The target is the bacterial CRISPR-associated endoribonuclease Cas2.

Target sequence: MTFYLVSYDIPDTKRRTKLARILKDYGDRVQYSVFECILDNKLLDKMVKRIHKIAKDEADSIRIYPLCANCEKIINVIGKGEISSDKEVYIV

Starting minibinder sequence: MSEDELLDKAASIIDKVVKGTLLSEFGVSEKSYNQYADMMLEFVLDTGANVSDEEIDRLASFLAEHSKGVSVETLREINRKTRDDILKVANQ

A model of the two together, with the target as the first chain:
């Protein structure tokens, strides 16, 4: 299991909502356009394949950042919000 | 109705009926409109278009904070009408 930060900038309302619905299957929304997902390699591959089906390369920007376990432990949250934890029931 | 069909219809209603008023008349920025639309569509998809009055109030409060002096009551009425329009298409 690896911690992933997923950030996106999608101008189209329909595609942006579809991406958010995909990401809810794999993690938690922590900001308007930011999700935290805890995935193994198989789940990451499934998520990325679903993202590719809806994204338009010329318009959309989606970034997936892996965090190592030591880096995850030192995430600093200022203001409201909680850091996501590993959950057994995310999947469709 | 599939989730994709509900999303298409709900997004179309919001963009065609509500966006113009929020941007042109109420001074809501395009960024704030996108955040409103994303929240509303998430509520619609989570509930099968049966968006609760509590969710309607949260949307109205958000818009009031991001508009040029429009009352929460006016915004609540707009959100209720929008919910009713979406619910009608969901029940077809």
């Amino acid at each position: 299991m690896t911690f992933y930060l997923v950030s996106y900038d999608i101008p189209d309302t329909k595609r942006r909502t579809k991406l958010a619905r995909i990401l809810k299957d794999y993690g938690d929304r922590v900001q308007y356009s930011v999700f935290e997902c805890i995935l193994d390699n198989k789940l990451l591959d499934k998520m990325v394949k679903r993202i590719h089906k809806i994204a338009k390369d010329e318009a959309d920007s989606i970034r997936i950042y892996p965090l190592c376990a030591n880096c995850e432990k030192i995430i600093n949250v200022i203001g409201k919000g909680e850091i996501s934890s590993d959950k057994e029931v995310y999947i469709v | 109705m599939s989730e994709d069909e509900l999303l298409d219809k709900a997004a179309s209603i919001i963009d065609k009926v509500v966006k113009g008023t929020l941007l042109s008349e109420f001074g809501v920025s395009e960024k704030s409109y996108n955040q409103y639309a994303d929240m509303m569509l998430e509520f619609v998809l989570d509930t099968g278009a049966n968006v609760s009055d509590e969710e309607i109030d949260r949307l109205a409060s958000f818009l009031a904070e991001h508009s040029k002096g429009v009352s929460v009551e006016t915004l609540r009425e707009i959100n209720r009408k929008t919910r009713d329009d979406i619910l009608k298409v969901a029940n077809q």

All structures and binding effects here come from computation rather than experiment.

What does Q35L do in the binder's second helix? Predicted binding is about the same, so the starting design remains the running best. Leucine rests against target Y32 just as glutamine does, and a new salt bridge between binder D4 and target K18 brings no clear benefit.

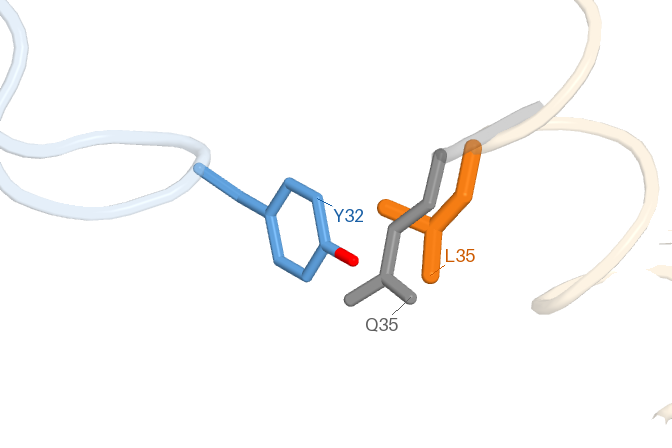
Q35L beside target Y32, with the old side chain gray, the new one orange and the target blue. Each close-up shows one of several predicted models, with close polar atoms joined by dashes; a bond that most other predictions lack is treated as absent in the text.

How does E3D+D8A+E42D fare? The predicted effect is neutral, and the mutations are dropped. Binder position 3 loses its salt bridge to target R21, while A8 still touches target K14. The shorter D42 keeps target K24 and trades R29 for R21, which may offset the loss.

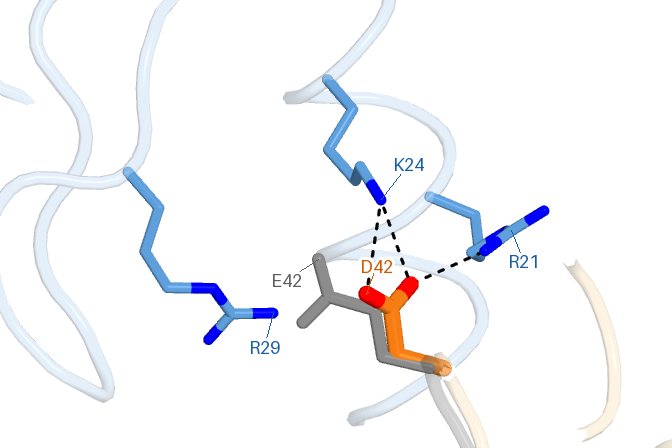
E42D with target R21, K24 and R29.

What happens with D38M? Predicted binding is much weaker. The original aspartate lies against target R16 and pairs with its charge. Methionine cannot form that salt bridge, which may be why the binder can no longer be placed reliably.

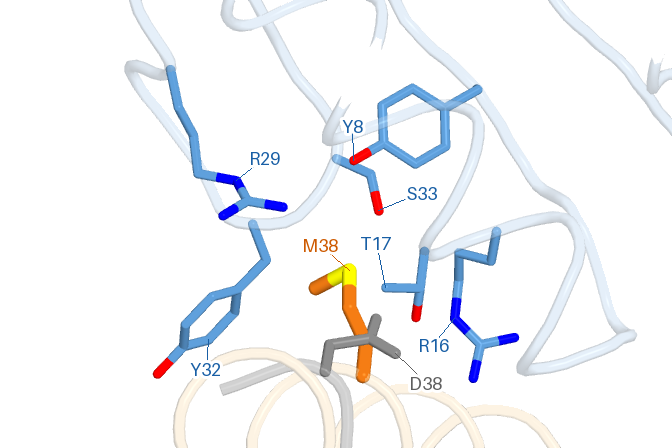
D38M near target Y8, R16 and R29.

What about E42Y? It is expected to reduce affinity sharply. Glutamate bridges target K24 and R29, whereas the tyrosine design has no dependable binding position. A bulky, neutral ring seems a poor substitute between two positive charges.

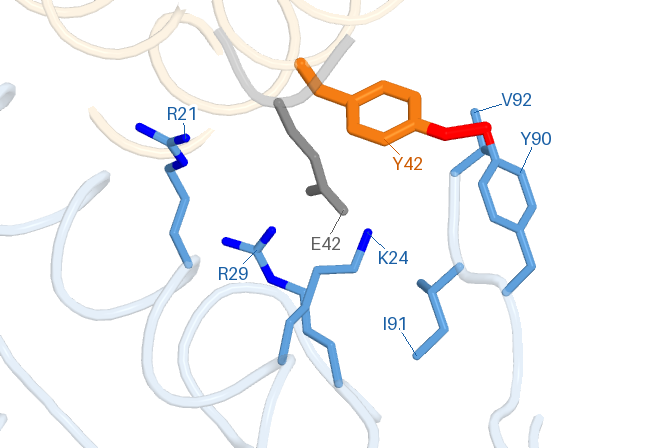
E42Y among target R21, K24 and R29.

How does Q35I compare? Predicted binding is stronger, and this design becomes the running best. Isoleucine meets target Y32, as glutamine and leucine do. Its branching near the backbone may fit the ring better, but the contacts alone do not explain the difference.

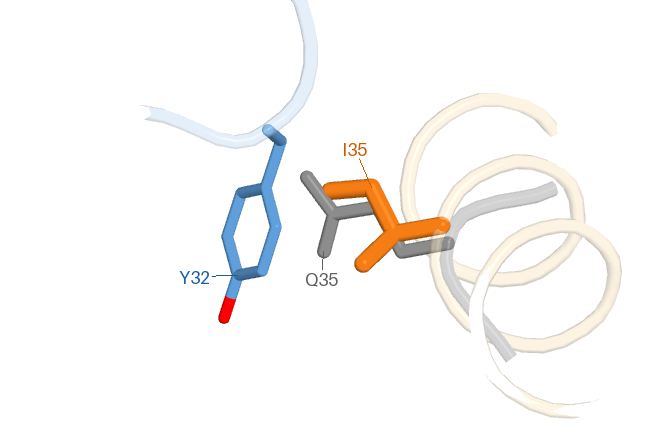
Q35I next to target Y32.

What follows from L7R+I35R+D38I? The predicted effect is strongly negative, with no trustworthy pose. In the running best, L7 sits against target T17 and K18, I35 against Y32, and D38 pairs with R16. Adding two positive charges and removing an acid probably suits this basic surface badly, though no single mutation can be blamed.

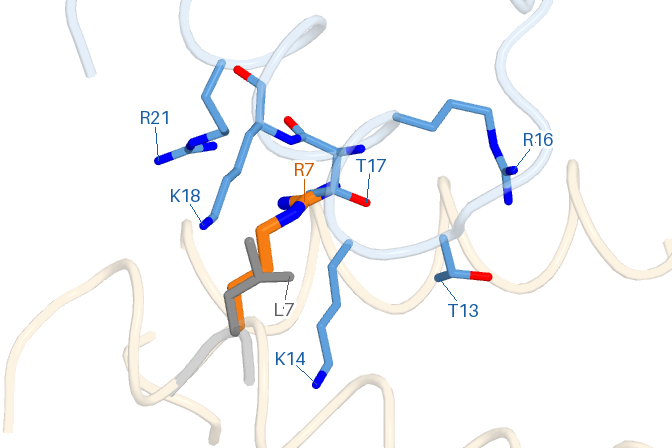
L7R overlaid on the earlier pose, near target K14, T17 and K18.

What does D38E do on its own? Predicted binding is far weaker. Glutamate retains the charge that pairs aspartate with target R16, yet the binder's placement becomes uncertain. In this sequence, even one extra methylene group appears hard to accommodate.

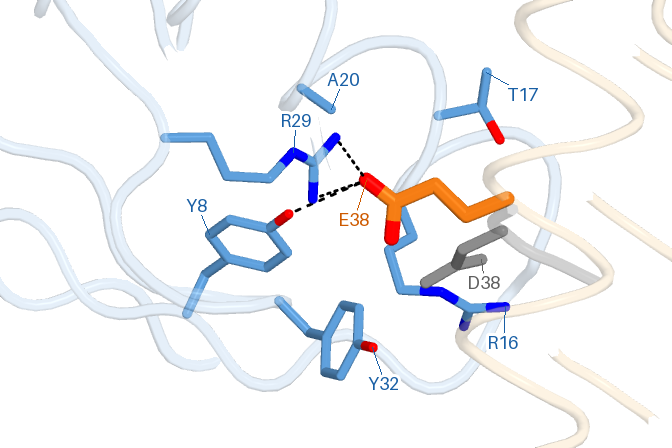
D38E with target Y8, R16, A20 and R29.

And A11Y+I35F+D46R? This design is expected to reduce affinity greatly, and it yields no convincing complex. Large rings replace A11, which touches target K14, and I35, which touches target Y32. Arginine replaces an acid paired with target R21 and K24. Crowding, repulsion or both could be responsible.

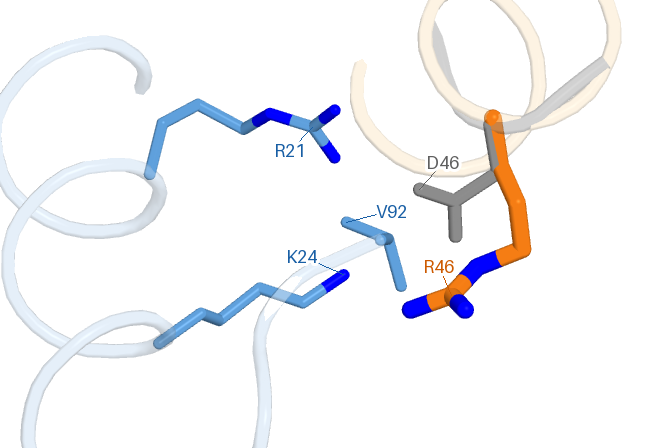
D46R superimposed on the earlier pose, beside target R21 and K24.

Where does D15E+E42D+D46A lead? The predicted effect is very negative, leaving the pose unresolved. Beforehand, D15 hydrogen-bonds to target T13, while E42 and D46 together engage target R21, K24 and R29. E42D is tolerated in an earlier combination, so losing D46 is a plausible cause, although it is not tested alone.

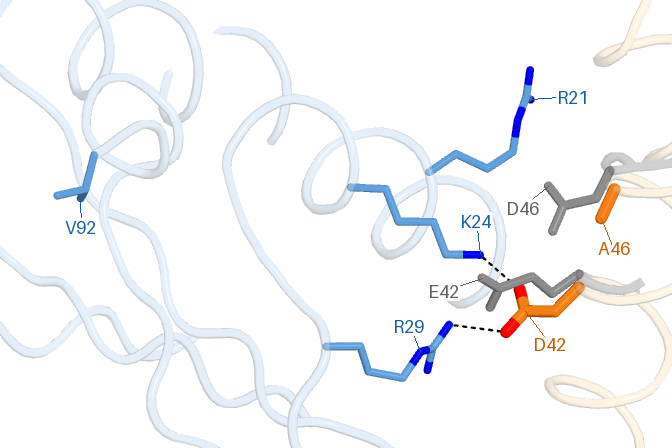
E42D+D46A facing target R21, K24 and R29.

What comes of the charge reversal E3R? Predicted binding is much weaker. A salt bridge to target R21 gives way to contact between two positive side chains, and binder D46 loses its bridges to target R21 and K24. Since the earlier design containing E3D tolerates losing the bridge at position 3, repulsion is the likelier problem.

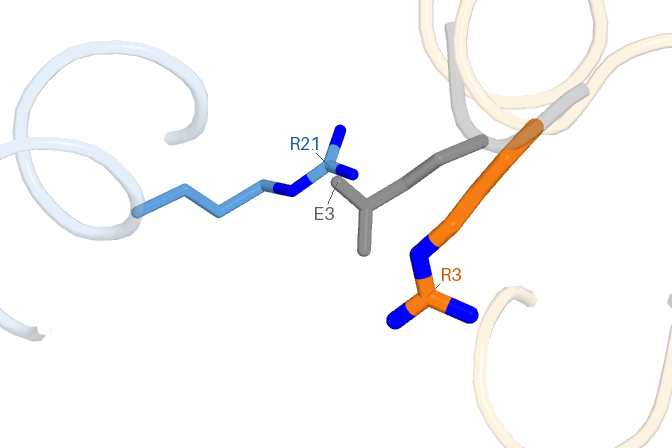
E3R alongside target R21.

How does D8E+D15E+V89L turn out? Expected affinity is essentially unchanged, and the Q35I design stays the running best. E8 turns a glancing contact with target K14 into a salt bridge, but E15 gives up the hydrogen bond to target T13, so the two may cancel. Binder position 89 has no lasting target contact either way.

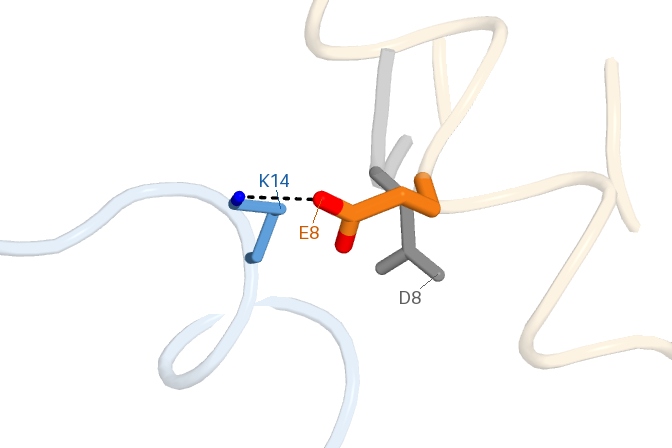
D8E with target K14.

What is the result of D8Y+I35Y+E42K? The predicted effect is negative. Y8 spreads across target K14, T17 and K18, and Y35 still meets target Y32, but K42 loses the salt bridges to target K24 and R29. The binder also shifts, bringing its D15 near the like-charged target D12. The extra packing apparently cannot make up for poorer charge pairing.

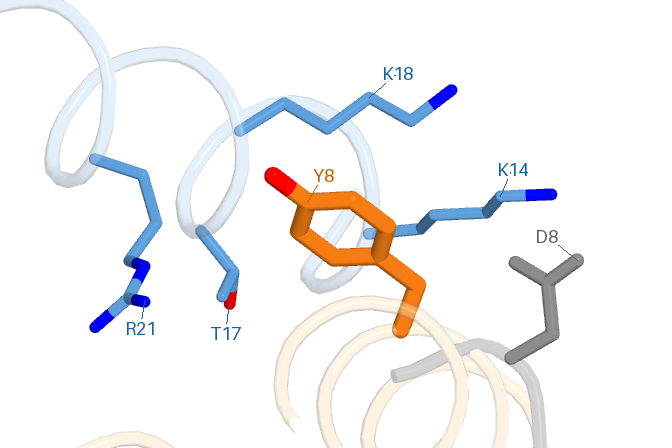
D8Y near target K14, T17, K18 and R21.

What does D46W bring? It is expected to reduce affinity severely, and no reliable pose emerges. Tryptophan cannot reproduce aspartate's salt bridges to target R21 and K24, which suggests that charge serves this spot better than a large nonpolar surface.

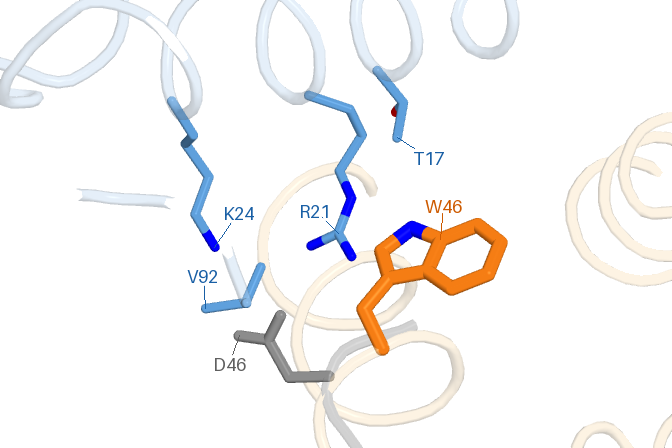
D46W placed on the earlier pose, by target R21 and K24.

How about E3Q+N34Y+D46Y? Predicted binding is far weaker, with the binder's position in doubt. Both acids that pair with target R21 become neutral, and a large ring replaces the asparagine lying against target R16. The lost charges may matter most, but the contributions cannot be separated.

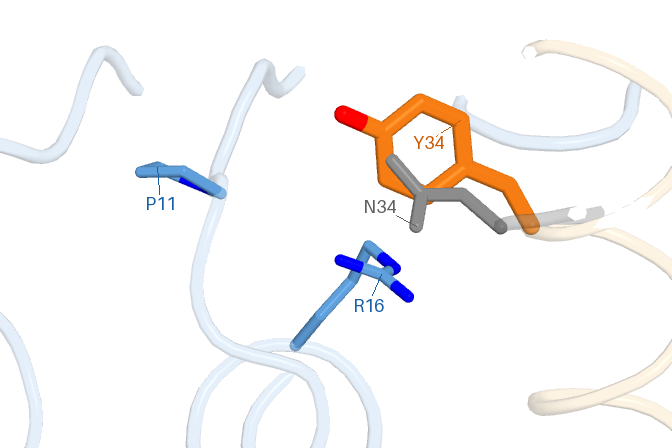
N34Y overlaid on the earlier pose, with target P11 and R16.

What changes with D15L+N34D+E42W? Predicted binding is weaker. L15 touches target T13 without the former hydrogen bond, and D34 only grazes target R16. W42 lies along target A20, R21 and K24 but forfeits the salt bridges to K24 and R29. Nonpolar contact seems an inadequate exchange for these polar links.

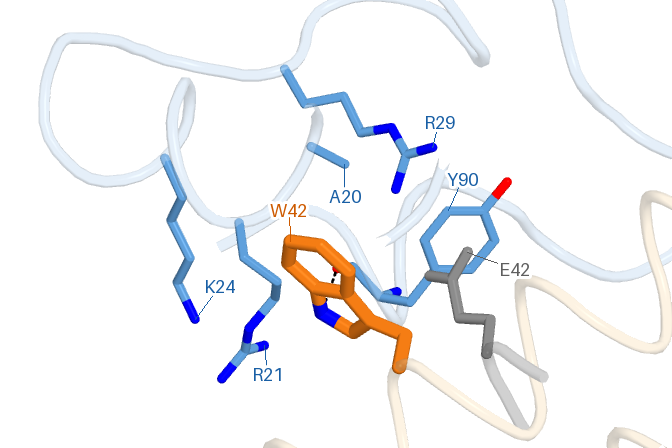
E42W among target A20, R21, K24 and R29.

What does D38E+L41T+V89A do? It is expected to enhance affinity greatly, and all three mutations join Q35I in the running best. E38 keeps the salt bridge to target R16, adds one to R29, hydrogen-bonds to Y8 and nestles against Y8 and A20. T41 preserves leucine's contact with target T17 and adds a hydrogen bond, while A89, like valine, makes no stable contact.

Because D38E alone is strongly unfavorable in the predictions, its companions evidently matter. The smaller threonine, one helical turn away, may give glutamate room to reach its partners, but no design separates L41T from V89A.

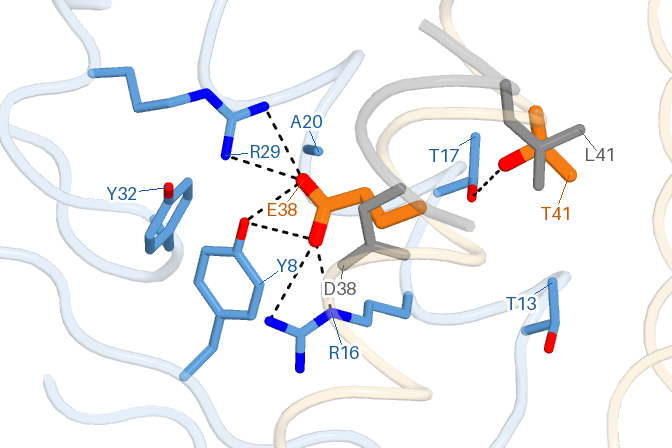
D38E+L41T with target Y8, R16, T17, A20 and R29.

How does L45D perform? The predicted effect is strongly negative. Leucine leans on target R21, whereas aspartate forms salt bridges with R21 and K24. However, the binder shifts: its L7 leaves target K14 and K18, and its D15 approaches the negative target D12. The new charge pairs seem to come at the expense of the wider fit.

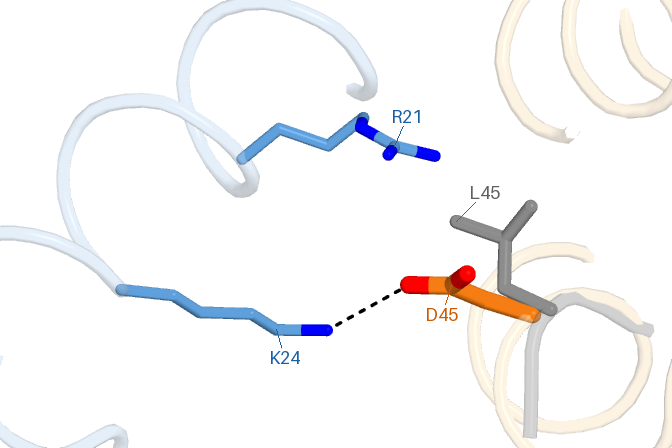
L45D beside target R21 and K24, with the old binder overlaid on the new pose.

What about N34E+I35W+A37Q? Predicted binding is much weaker, and the complex cannot be modelled with confidence. The original residues fit against target R16, Y32 and T13, respectively, with a backbone hydrogen bond also linking N34 to R16. Every replacement is larger, so crowding is a reasonable guess.

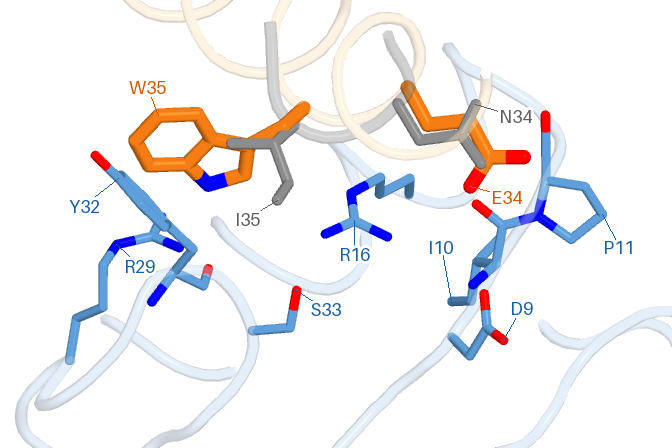
N34E+I35W superimposed on the earlier pose, near target P11, R16 and Y32.

What happens with E38K? It is expected to reduce affinity drastically, and no credible pose remains. Lysine puts a positive charge where glutamate bridges target R16 and R29, probably turning attraction into repulsion.

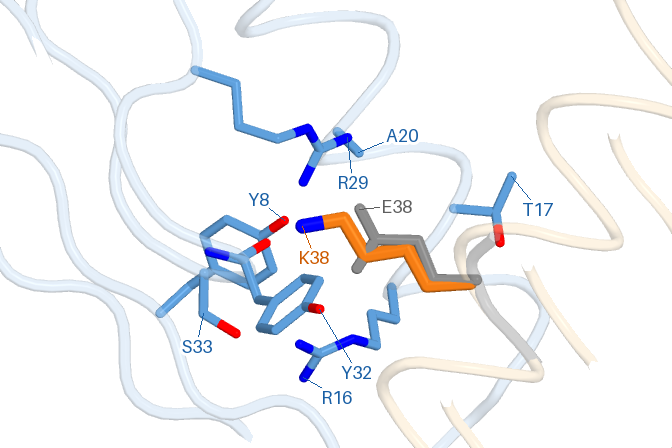
E38K placed on the earlier pose, among target Y8, R16 and R29.

The best design overall is Q35I+D38E+L41T+V89A, with a confidently modelled interface and far stronger predicted binding than the start.

Its sequence: MSEDELLDKAASIIDKVVKGTLLSEFGVSEKSYNIYAEMMTEFVLDTGANVSDEEIDRLASFLAEHSKGVSVETLREINRKTRDDILKAANQ

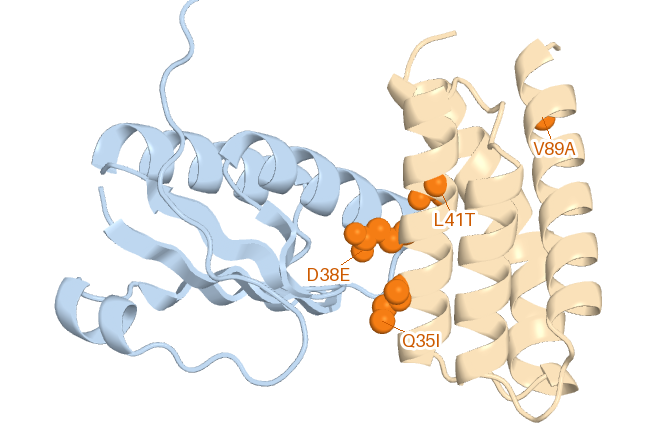
The final complex, with the target pale blue, the binder pale orange and side chains that differ from the start as orange spheres.

What does this target want from a binder? The predictions favor acids precisely placed against its lysines and arginines. On the binder's second helix, these are E38 for target R16 and R29, E42 for target K24 and R29, and D46 for target R21. E38 is favored only in the company of T41, which hydrogen-bonds to target T17, and A89. Around these acids, the predictions prefer a compact N34 against target R16, a branched, nonpolar I35 against Y32, and a nonpolar L45 against R21.

On the first helix, binder E3, D4 and D8 pair with target R21, K18 and K14, while L7 supplies nonpolar contact and D15 hydrogen-bonds to target T13. Positions 3, 8 and 15 tolerate some modest changes in combination.

The predictions argue against positive charges at binder positions 3, 38, 42 and 46, and against bulky neutral replacements for the acids at 38, 42 and 46. They also argue against an acid at 45: even on this basic surface, an added salt bridge appears useful only if the rest of the interface stays in place.